# Tuning an antibody against a stress-response A/B barrel protein

The target was a bacterial stress-response A/B barrel domain-containing protein: MFIHSVYFWLKPALSAQDHQTFLEGIASLTEIETVAHGYWGKPAATDRPIIEKGYSYGLVLVFKDQEAHDAYQVDPVHDLFRERCSPFWNRVTIFDTVQEA

The starting binder was an antibody Fv: VH: QVQLVQSGAEVKKPGASVKVSCKGSGYTSTKFFIHWVRQAPGQRLEWIGEIYVKYGLSKYNQKFKGRVTLTVDISASTAYMELSSLRSEDTAVYYCARSDGIPSGEYYIGIWGQGTLVTVSS VL: DVVMTQSPLSLPVTPGEPASISCRSSQSLLTYGGVTRLNWYLQKPGQSPQLLIYGASNRASGVPDRFSGSGSGTDFTLKISRVEAEDVGVYYCMQSIQSPYTFGQGTKVEIK

In silico complex, binder last:
Amino acid sequence: MFIHSVYFWLKPALSAQDHQTFLEGIASLTEIETVAHGYWGKPAATDRPIIEKGYSYGLVLVFKDQEAHDAYQVDPVHDLFRERCSPFWNRVTIFDTVQEA
Amino acid sequence: QVQLVQSGAEVKKPGASVKVSCKGSGYTSTKFFIHWVRQAPGQRLEWIGEIYVKYGLSKYNQKFKGRVTLTVDISASTAYMELSSLRSEDTAVYYCARSDGIPSGEYYIGIWGQGTLVTVSS
Amino acid sequence: DVVMTQSPLSLPVTPGEPASISCRSSQSLLTYGGVTRLNWYLQKPGQSPQLLIYGASNRASGVPDRFSGSGSGTDFTLKISRVEAEDVGVYYCMQSIQSPYTFGQGTKVEIK
């Protein structure tokens, strides 16, 4: 399995409409055909010094393999998300993980 | 059979607005795009923008940003393009067209409406 | 914007003979996933455009096999192995790698 984890730091002064547009954008990514499982939400209420809690939303997408991930990356819905929603964040961090046998 | 049926021809004066409709054959899936493309007389095709039907998310050719608005009414299976502050150079045939997300990342605009002639004259 | 340049702009043909149309883009149309975002359309007289070729080389459903597309990167070709009378019209290439999506100037194919 290929696991694509994305963490967004949104701009602090987003309008309610822009924030809603971002959330709809995130939802649209989880619905791309090659995504096996998609999860997203806010930082959990955990409180250890090693935990990164500075992001606004996390997105975790699970793919069958790298081919499915590559198809997601070039999907027109993904293109729309990047164009429409990239002005809404200051920072994005991505972790791509391949499941060990 | 998927078909896109557009509203009839329009004659407008400079400075007015026009709203063209594009009715589909029922939106059982909403995970697709409606594109708008125009063709001025004797000119090449020009992409105006797209809207993802499920969420109403749109992007525009920057040439038209500020003058064009794309909307969709899912319950009516109808997409709309509104172009404001019309000028004579906006005289063209306006097409709607549909494309779907394709699993292999291939992307194309496949099904086109019949076109709507918009004439802008004083 | 990605500039799409077609040649020739006018192509008179004799029925039964081959035809070839070139399209050149100002930047590569190859995606990171290996798919080429280049399509070909035919606009017959008085009609809406119709899709012929997607992904540079794949024929759309219902398109006769006399149509073929080839090319990579920035240079693309549409070929018609034996032109028929119904093939007249204006042919457009289109890129969808980068917004705004852009079309070539068109190539008018007509019977001489």
């Amino acid at each position: 399995m290929f696991i694509h984890s994305v963490y967004f730091w949104l701009k602090p002064a987003l309008s309610a409409q822009d924030h809603q547009t971002f959330l709809e954008g995130i939802a649209s990514l989880t619905e791309i055909e090659t995504v096996a499982h998609g999860y997203w939400g806010k930082p959990a209420a955990t409180d250890r010094p090693i935990i990164e809690k500075g992001y606004s939303y996390g997105l975790v997408l699970v793919f069958k393999d790298q081919e499915a991930h590559d198809a997601y990356q070039v999907d027109p819905v993904h293109d729309l998300f990047r164009e429409r929603c990239s002005p809404f964040w200051n920072r994005v961090t991505i972790f791509d993980t391949v499941q060990e046998a | 059979q998927v078909q896109l049926v557009q509203s009839g021809a329009e004659v407008k004066k400079p400075g007015a607005s026009v709203k063209v409709s594009c009715k589909g054959s029922g939106y059982t899936s909403t995970k697709f795009f409606i594109h708008w493309v125009r063709q001025a007389p004797g000119q090449r095709l020009e992409w105006i923008g797209e809207i993802y039907v499920k969420y109403g998310l749109s992007k525009y050719n920057q040439k038209f940003k500020g003058r064009v608005t794309l909307t969709v009414d899912i319950s009516a299976s109808t997409a709309y393009m509104e172009l404001s502050s019309l000028r004579s150079e906006d005289t063209a045939v306006y097409y709607c067209a549909r494309s779907d997300g394709i699993p292999s990342g291939e992307y194309y605009i496949g099904i086109w409406g019949q076109g709507t002639l918009v004439t802008v004259s004083s | 914007d990605v500039v799409m340049t077609q040649s020739p702009l006018s192509l008179p043909v004799t029925p039964g003979e081959p035809a070839s149309i070139s399209c050149r883009s100002s930047q590569s149309l190859l995606t990171y996933g290996g798919v080429t975002r280049l399509n070909w359309y035919l606009q017959k007289p008085g009609q809406s455009p119709q899709l012929l070729i997607y992904g540079a080389s794949n024929r759309a459903s219902g398109v006769p096999d006399r149509f073929s597309g080839s090319g990579s990167g920035t240079d693309f070709t549409l070929k018609i192995s034996r032109v028929e009378a119904e093939d007249v019209g204006v042919y457009y290439c289109m890129q969808s790698i980068q917004s705004p999506y852009t079309f070539g100037q068109g190539t008018k194919v007509e019977i001489k």

The site lay on helices bearing a hydrophobic patch (Val74, Pro76, Val77, Leu80) and several acids (Glu24, Glu31, Asp79, Glu83). Numbering runs sequentially along each chain, without an antibody numbering scheme. Every structure, gain, loss and tie below was computed rather than measured.

## 1. Heavy-chain E50D + S104G

Heavy-chain Glu50, in CDR-H2, grazed target Leu80, while Ser104, in CDR-H3, had no steady contact. Honestly, the E50D + S104G mutant looked like a big step backward in the predictions. It gave no reliable pose, so contacts could not explain the loss.

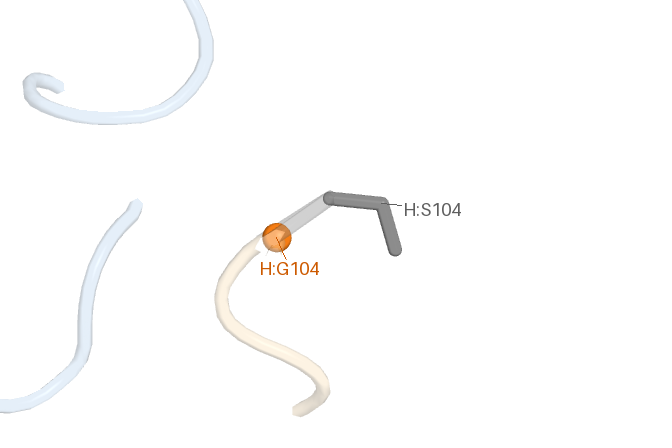
Heavy-chain S104G, with no target residue near enough to draw; close-ups show old side chains in gray, new ones in orange and target residues in blue. The close-ups each come from a single predicted structure, whose polar contacts are dashed; the description keeps to bonds found in a majority of the models.

## 2. Heavy-chain Y55F + light-chain T31K

Heavy-chain Tyr55, in CDR-H2, lay against target Glu24, Ala27, Ser28 and Glu31, hydrogen-bonding to the last. Light-chain Thr31, in CDR-L1, touched target Val74. With both swaps included, the binder was predicted to track the start closely, and neither was kept.

Heavy-chain Phe55 preserved the packing but lost the hydrogen bond. Light-chain Lys31 added a salt bridge to target Asp79, and light-chain Val35 reached target Val74. The gains and loss may have cancelled.

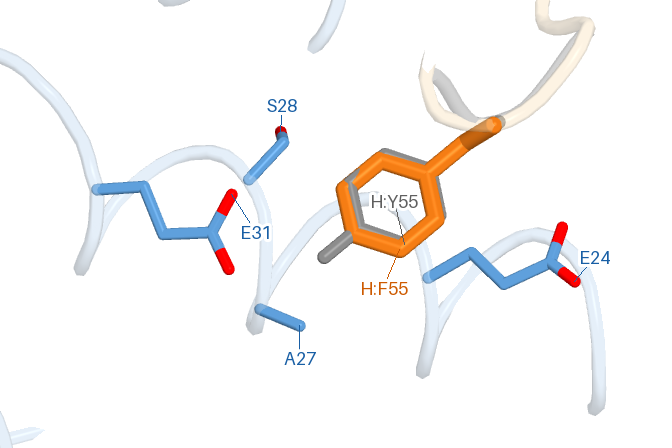
Heavy-chain Y55F beside target Glu24, Ala27, Ser28 and Glu31.

## 3. Heavy-chain Y107D + light-chain Y32F

Heavy-chain Tyr107, in CDR-H3, rested on target Pro76, and light-chain Tyr32 on target Gln73. With these swaps, the modelled binder gripped far worse and had no dependable pose. Trading a ring for a carboxylate near an acidic surface was a plausible cause, though the swaps were not separated.

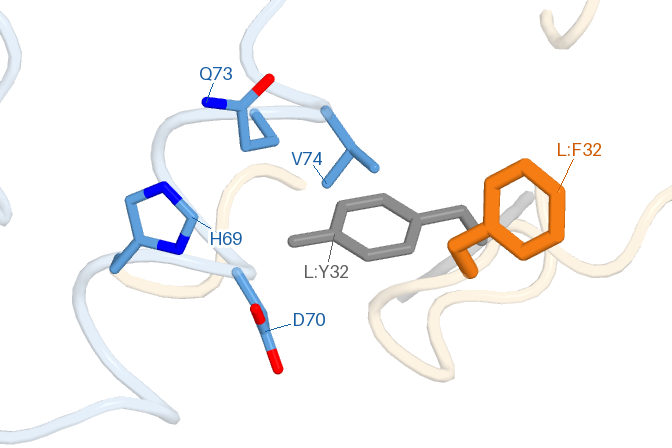
Light-chain Y32F near target Asp70, Gln73 and Val74.

## 4. Heavy-chain G105P + light-chain R37T

Heavy-chain Gly105, in CDR-H3, brushed target Ala71 and Val74. Light-chain Arg37, in CDR-L1, hydrogen-bonded to the backbone of target Val74 and formed a salt bridge with Asp79. The pair sharply weakened predicted binding, leaving the pose uncertain. Threonine lacks arginine's reach and charge, and proline restricts a loop, so either could have hurt.

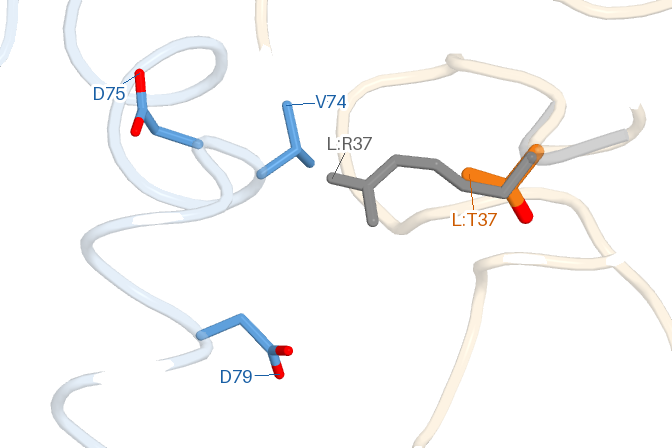
Light-chain R37T with target Val74, Asp75 and Asp79.

## 5. Heavy-chain Y52P + S104K

Heavy-chain Tyr52, in CDR-H2, leaned on target Val77, while heavy-chain Ser104 had no regular partner. The computed verdict on Y52P + S104K: strongly unfavorable. No trustworthy complex emerged. Proline may have removed useful packing and distorted the loop, though the lysine could also have contributed.

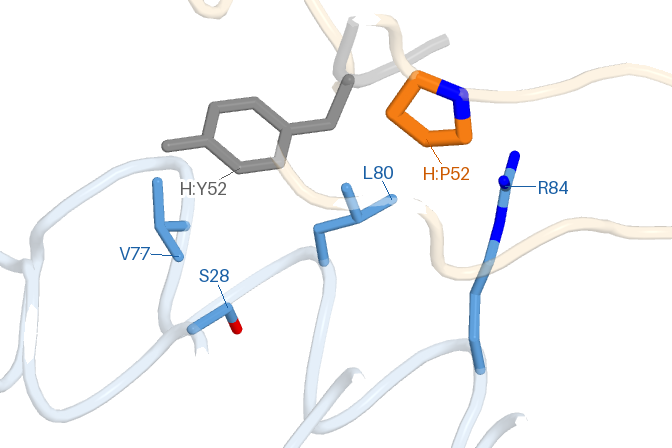
Heavy-chain Y52P near target Ser28, Val77, Leu80 and Arg84.

## 6. Heavy-chain F33R + Y107F

Heavy-chain Phe33, in CDR-H1, covered target Pro76, Val77 and Leu80, and heavy-chain Tyr107 shared that proline. This mutant looked like a major predicted setback and could not be placed with confidence. Burying a charge against the hydrophobic patch seemed the likelier problem, but the lost tyrosine hydroxyl may have mattered too.

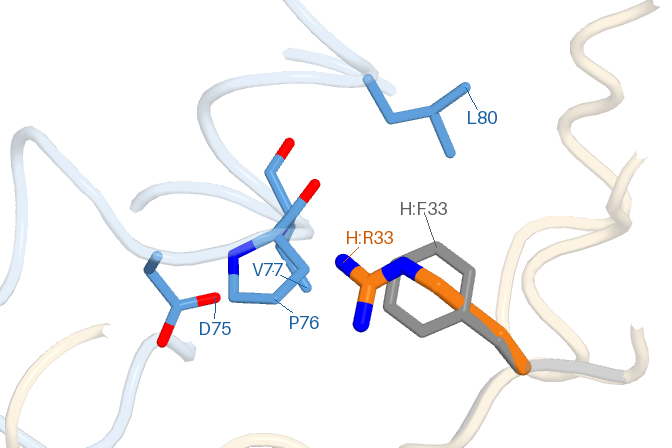
Heavy-chain F33R laid onto the earlier design's pose, near target Pro76, Val77 and Leu80.

## 7. Heavy-chain G105Y + light-chain R37K

Heavy-chain Gly105 skimmed target Ala71 and Val74, while light-chain Arg37 held target Asp79 and the Val74 backbone. With this pair included, the binder was expected to fall far short of the start. Its pose was unresolved. Lysine kept the charge, so perhaps arginine's hydrogen-bonding geometry mattered, or tyrosine did not fit in glycine's place.

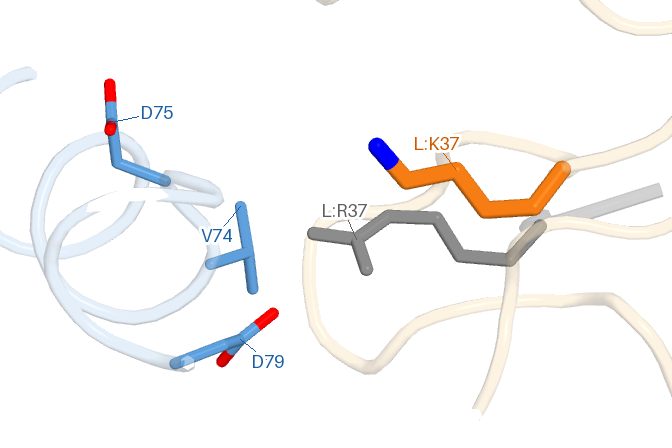
Light-chain R37K with target Val74, Asp75 and Asp79.

## 8. Heavy-chain F33V + G105V

Heavy-chain Phe33 spanned target Pro76, Val77 and Leu80, and heavy-chain Gly105 just reached target Ala71 and Val74. With two valines, the binder was predicted to grip far worse, and no convincing pose appeared. Valine may have been too small to replace the ring, too bulky to replace glycine, or both.

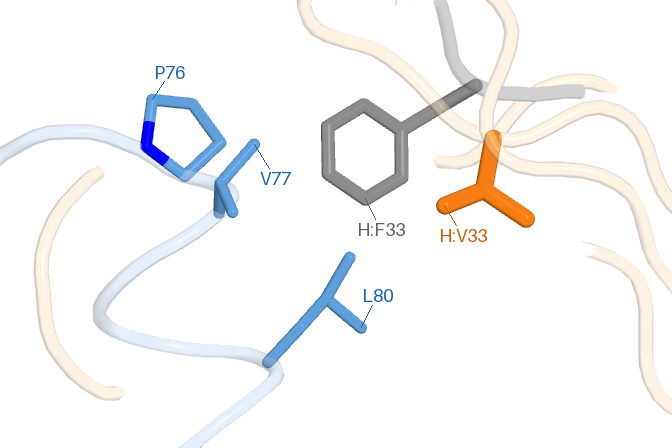
Heavy-chain F33V beside target Pro76, Val77 and Leu80.

## 9. Heavy-chain L57M + S104F

Heavy-chain Leu57, in CDR-H2, touched target Glu24, while heavy-chain Ser104 made no lasting contact. L57M + S104F greatly weakened computed binding and left no reliable structure. All three mutants replacing that serine had now fared badly, suggesting a role in loop shape, although it never changed alone.

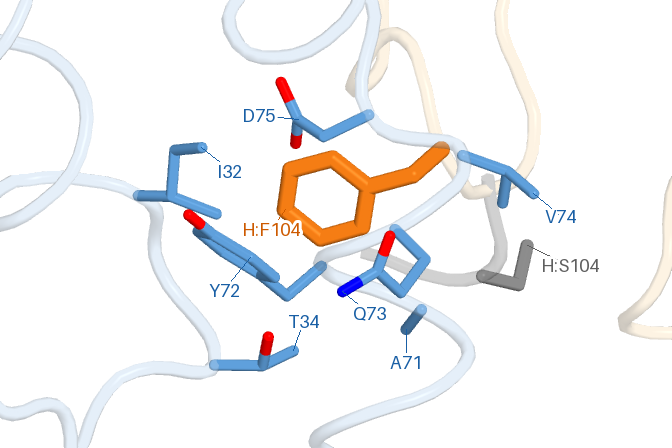
Heavy-chain S104F laid onto the earlier design's pose, near target Ile32, Thr34 and Ala71 through Asp75.

## 10. Heavy-chain Y52K + G105I

Heavy-chain Tyr52 sat against target Val77, with heavy-chain Gly105 at the fringe of target Ala71 and Val74. The prediction for this pair: heavily unfavorable. Without a credible pose, lost aromatic packing and a crowded CDR-H3 were only possible explanations. The start remained the best design so far.

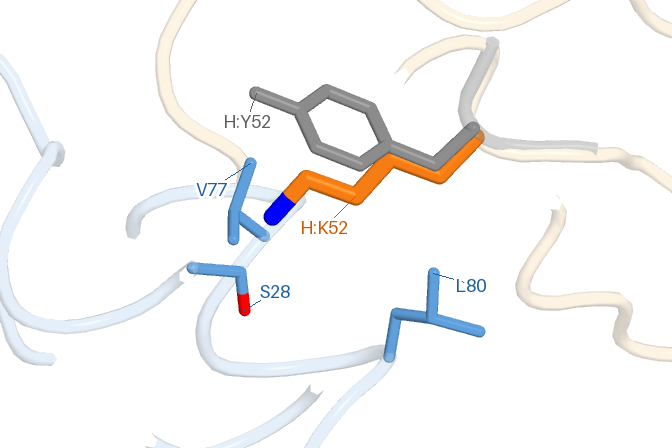
Heavy-chain Y52K laid onto the earlier design's pose, near target Ser28, Val77 and Leu80.

## 11. Heavy-chain Y55R + light-chain G33T

Heavy-chain Tyr55 lay along the target helix from Glu24 to its hydrogen-bond partner Glu31. Light-chain Gly33, in CDR-L1, grazed target Val74. Honestly, this mutant looked like an improvement in the predictions, and it became the best design so far.

Heavy-chain Arg55 formed salt bridges with both glutamates, and light-chain Thr33 nestled against target Asp70 and Val74. Neighboring residues gained packing, including heavy-chain Leu57 on target Leu80, though light-chain Ser99 lost its hydrogen bond to target Glu83. Charge pairing, fuller packing or both could have explained the gain.

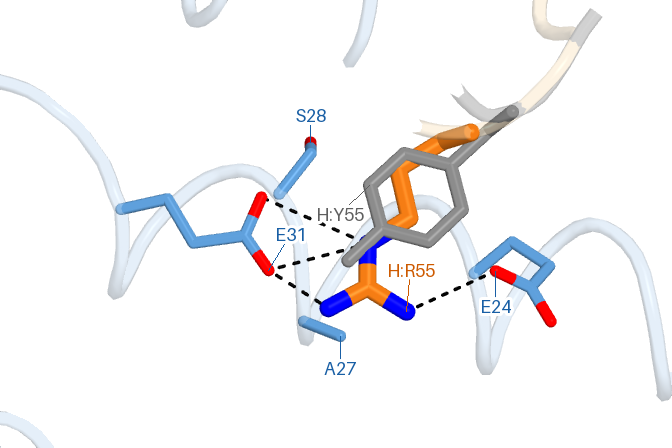
Heavy-chain Y55R beside target Glu24, Ala27, Ser28 and Glu31.

## 12. Heavy-chain R55H + G56S

Heavy-chain Arg55 bridged target Glu24 and Glu31, while its neighbor Gly56 had no stable contact. With R55H + G56S included, the binder was predicted to outbind the best design so far, and both swaps were kept.

Heavy-chain His55 hydrogen-bonded to both glutamates and regained packing against target Ala27. The bond from light-chain Ser99 to target Glu83 returned. A compact polar ring may have suited this helix better, or heavy-chain Ser56, still without a steady partner, may have stabilized the loop.

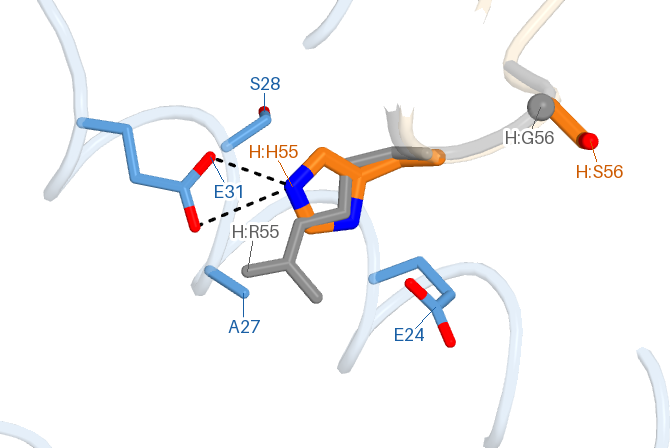
Heavy-chain R55H + G56S with target Glu24, Ala27, Ser28 and Glu31.

## 13. Heavy-chain E50A + light-chain Y32F

Heavy-chain Glu50 hardly reached target Leu80, and light-chain Tyr32 now lay against target Asp70, Gln73 and Val74. With these swaps, the modelled binder gripped better and became the best design so far.

Light-chain Phe32 kept the same partners and heavy-chain Ala50 had no steady ones, so contacts did not explain the gain. Removing a negative charge near an acidic target may have helped. The result also made heavy-chain Y107D the likelier culprit in mutant 3.

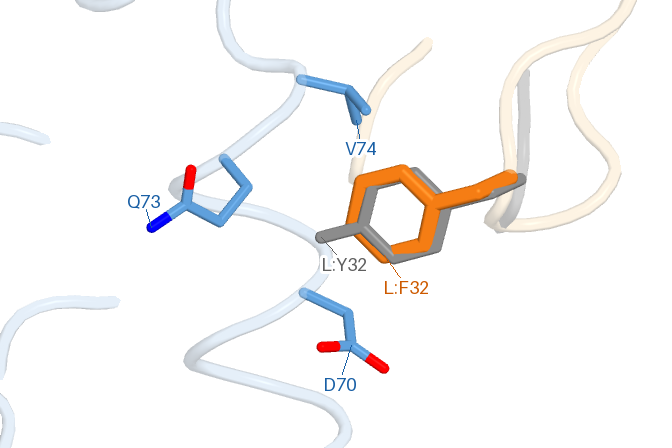
Light-chain Y32F beside target Asp70, Gln73 and Val74.

## 14. Heavy-chain K54Y + light-chain T31L

Heavy-chain Lys54, in CDR-H2, formed a salt bridge with target Glu31, while light-chain Thr31 now only brushed target Val74. The pair weakened predicted binding and was dropped.

Heavy-chain Tyr54 rested on target Ser28 and Glu31, and light-chain Leu31 on target Val74. The original salt bridge vanished, as did the hydrogen bonds from heavy-chain His55. Extra packing and a new bridge from heavy-chain Lys31 to target Glu31 apparently did not compensate.

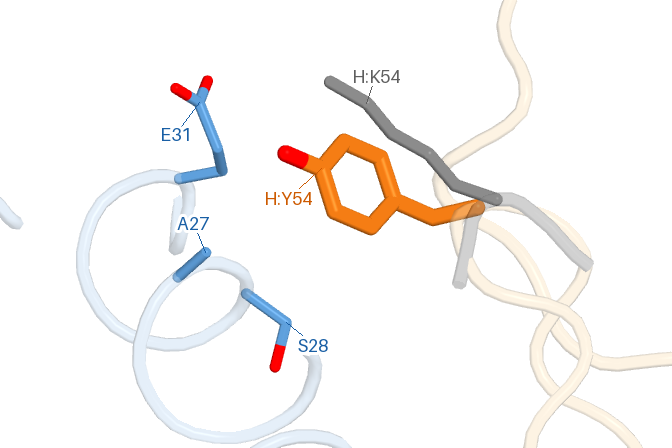
Heavy-chain K54Y near target Ala27, Ser28 and Glu31.

## 15. Heavy-chain I102M + Y107R

In CDR-H3, heavy-chain Ile102 had no consistent contact, and heavy-chain Tyr107 pressed on target Pro76. The computed verdict: strongly unfavorable. Heavy-chain Arg107 still touched the proline and heavy-chain Met102 gained no partner, so contacts explained little. Aromatic rings stack well on proline, and arginine may have been a poor substitute.

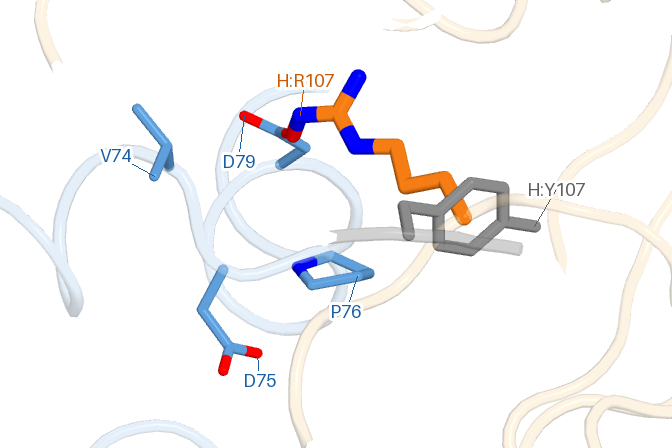
Heavy-chain Y107R with target Val74, Asp75, Pro76 and Asp79.

## 16. Heavy-chain K54N + L57Y

Heavy-chain Lys54 paired with target Glu31, and heavy-chain Leu57 touched target Glu24 and Leu80. This mutant looked like a large step backward in predicted binding, with no dependable pose. Losing the lysine's charge may have hurt again, and tyrosine may have been too large for leucine's space.

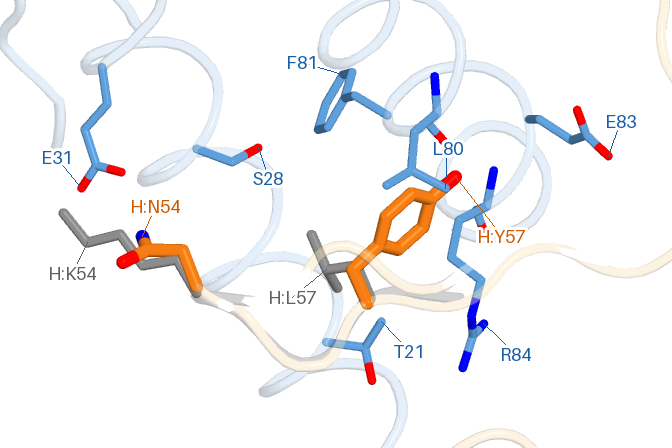
Heavy-chain K54N + L57Y laid onto the earlier design's pose, near target Thr21, Ser28, Glu31, Leu80 and Arg84.

## What the target wanted

Mutant 13 was the best design overall, predicted to bind far better than the start. It carried heavy-chain E50A + Y55H + G56S and light-chain Y32F + G33T: VH: QVQLVQSGAEVKKPGASVKVSCKGSGYTSTKFFIHWVRQAPGQRLEWIGAIYVKHSLSKYNQKFKGRVTLTVDISASTAYMELSSLRSEDTAVYYCARSDGIPSGEYYIGIWGQGTLVTVSS VL: DVVMTQSPLSLPVTPGEPASISCRSSQSLLTFTGVTRLNWYLQKPGQSPQLLIYGASNRASGVPDRFSGSGSGTDFTLKISRVEAEDVGVYYCMQSIQSPYTFGQGTKVEIK

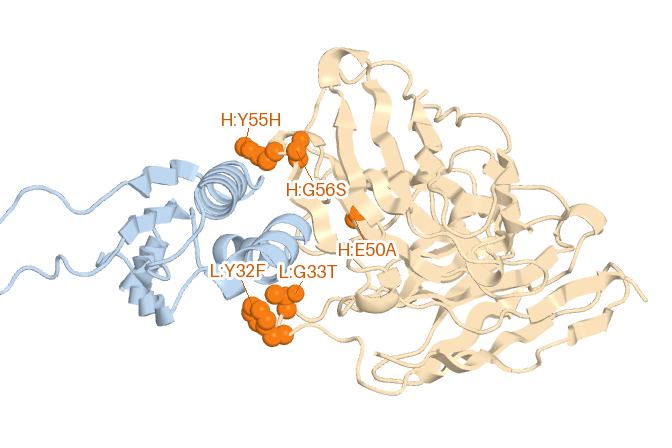
The final complex, with the target pale blue, the binder pale orange and side chains that differ from the start as orange spheres.

Because swaps came in pairs, each position's preference remained an inference. Over the target's Pro76, Val77 and Leu80 patch, the predictions favored rings and nonpolar side chains: heavy-chain Phe33, Tyr52, Leu57 and Tyr107. Around target Asp70 and Val74, they favored a ring and a small side chain, light-chain Phe32 and Thr33.

Opposite the acids, they favored positive charges and hydrogen-bond donors. Heavy-chain Lys54 met target Glu31, heavy-chain His55 linked target Glu24 and Glu31, and light-chain Arg37 held target Asp79. Heavy-chain Lys59 and light-chain Ser99, neither ever varied, engaged target Glu83.

The predictions argued against putting charges on the hydrophobic patch, giving up those salt bridges, or replacing heavy-chain Ser104 and Gly105. Those two small residues made little or no contact, yet every mutant that changed either fared far worse.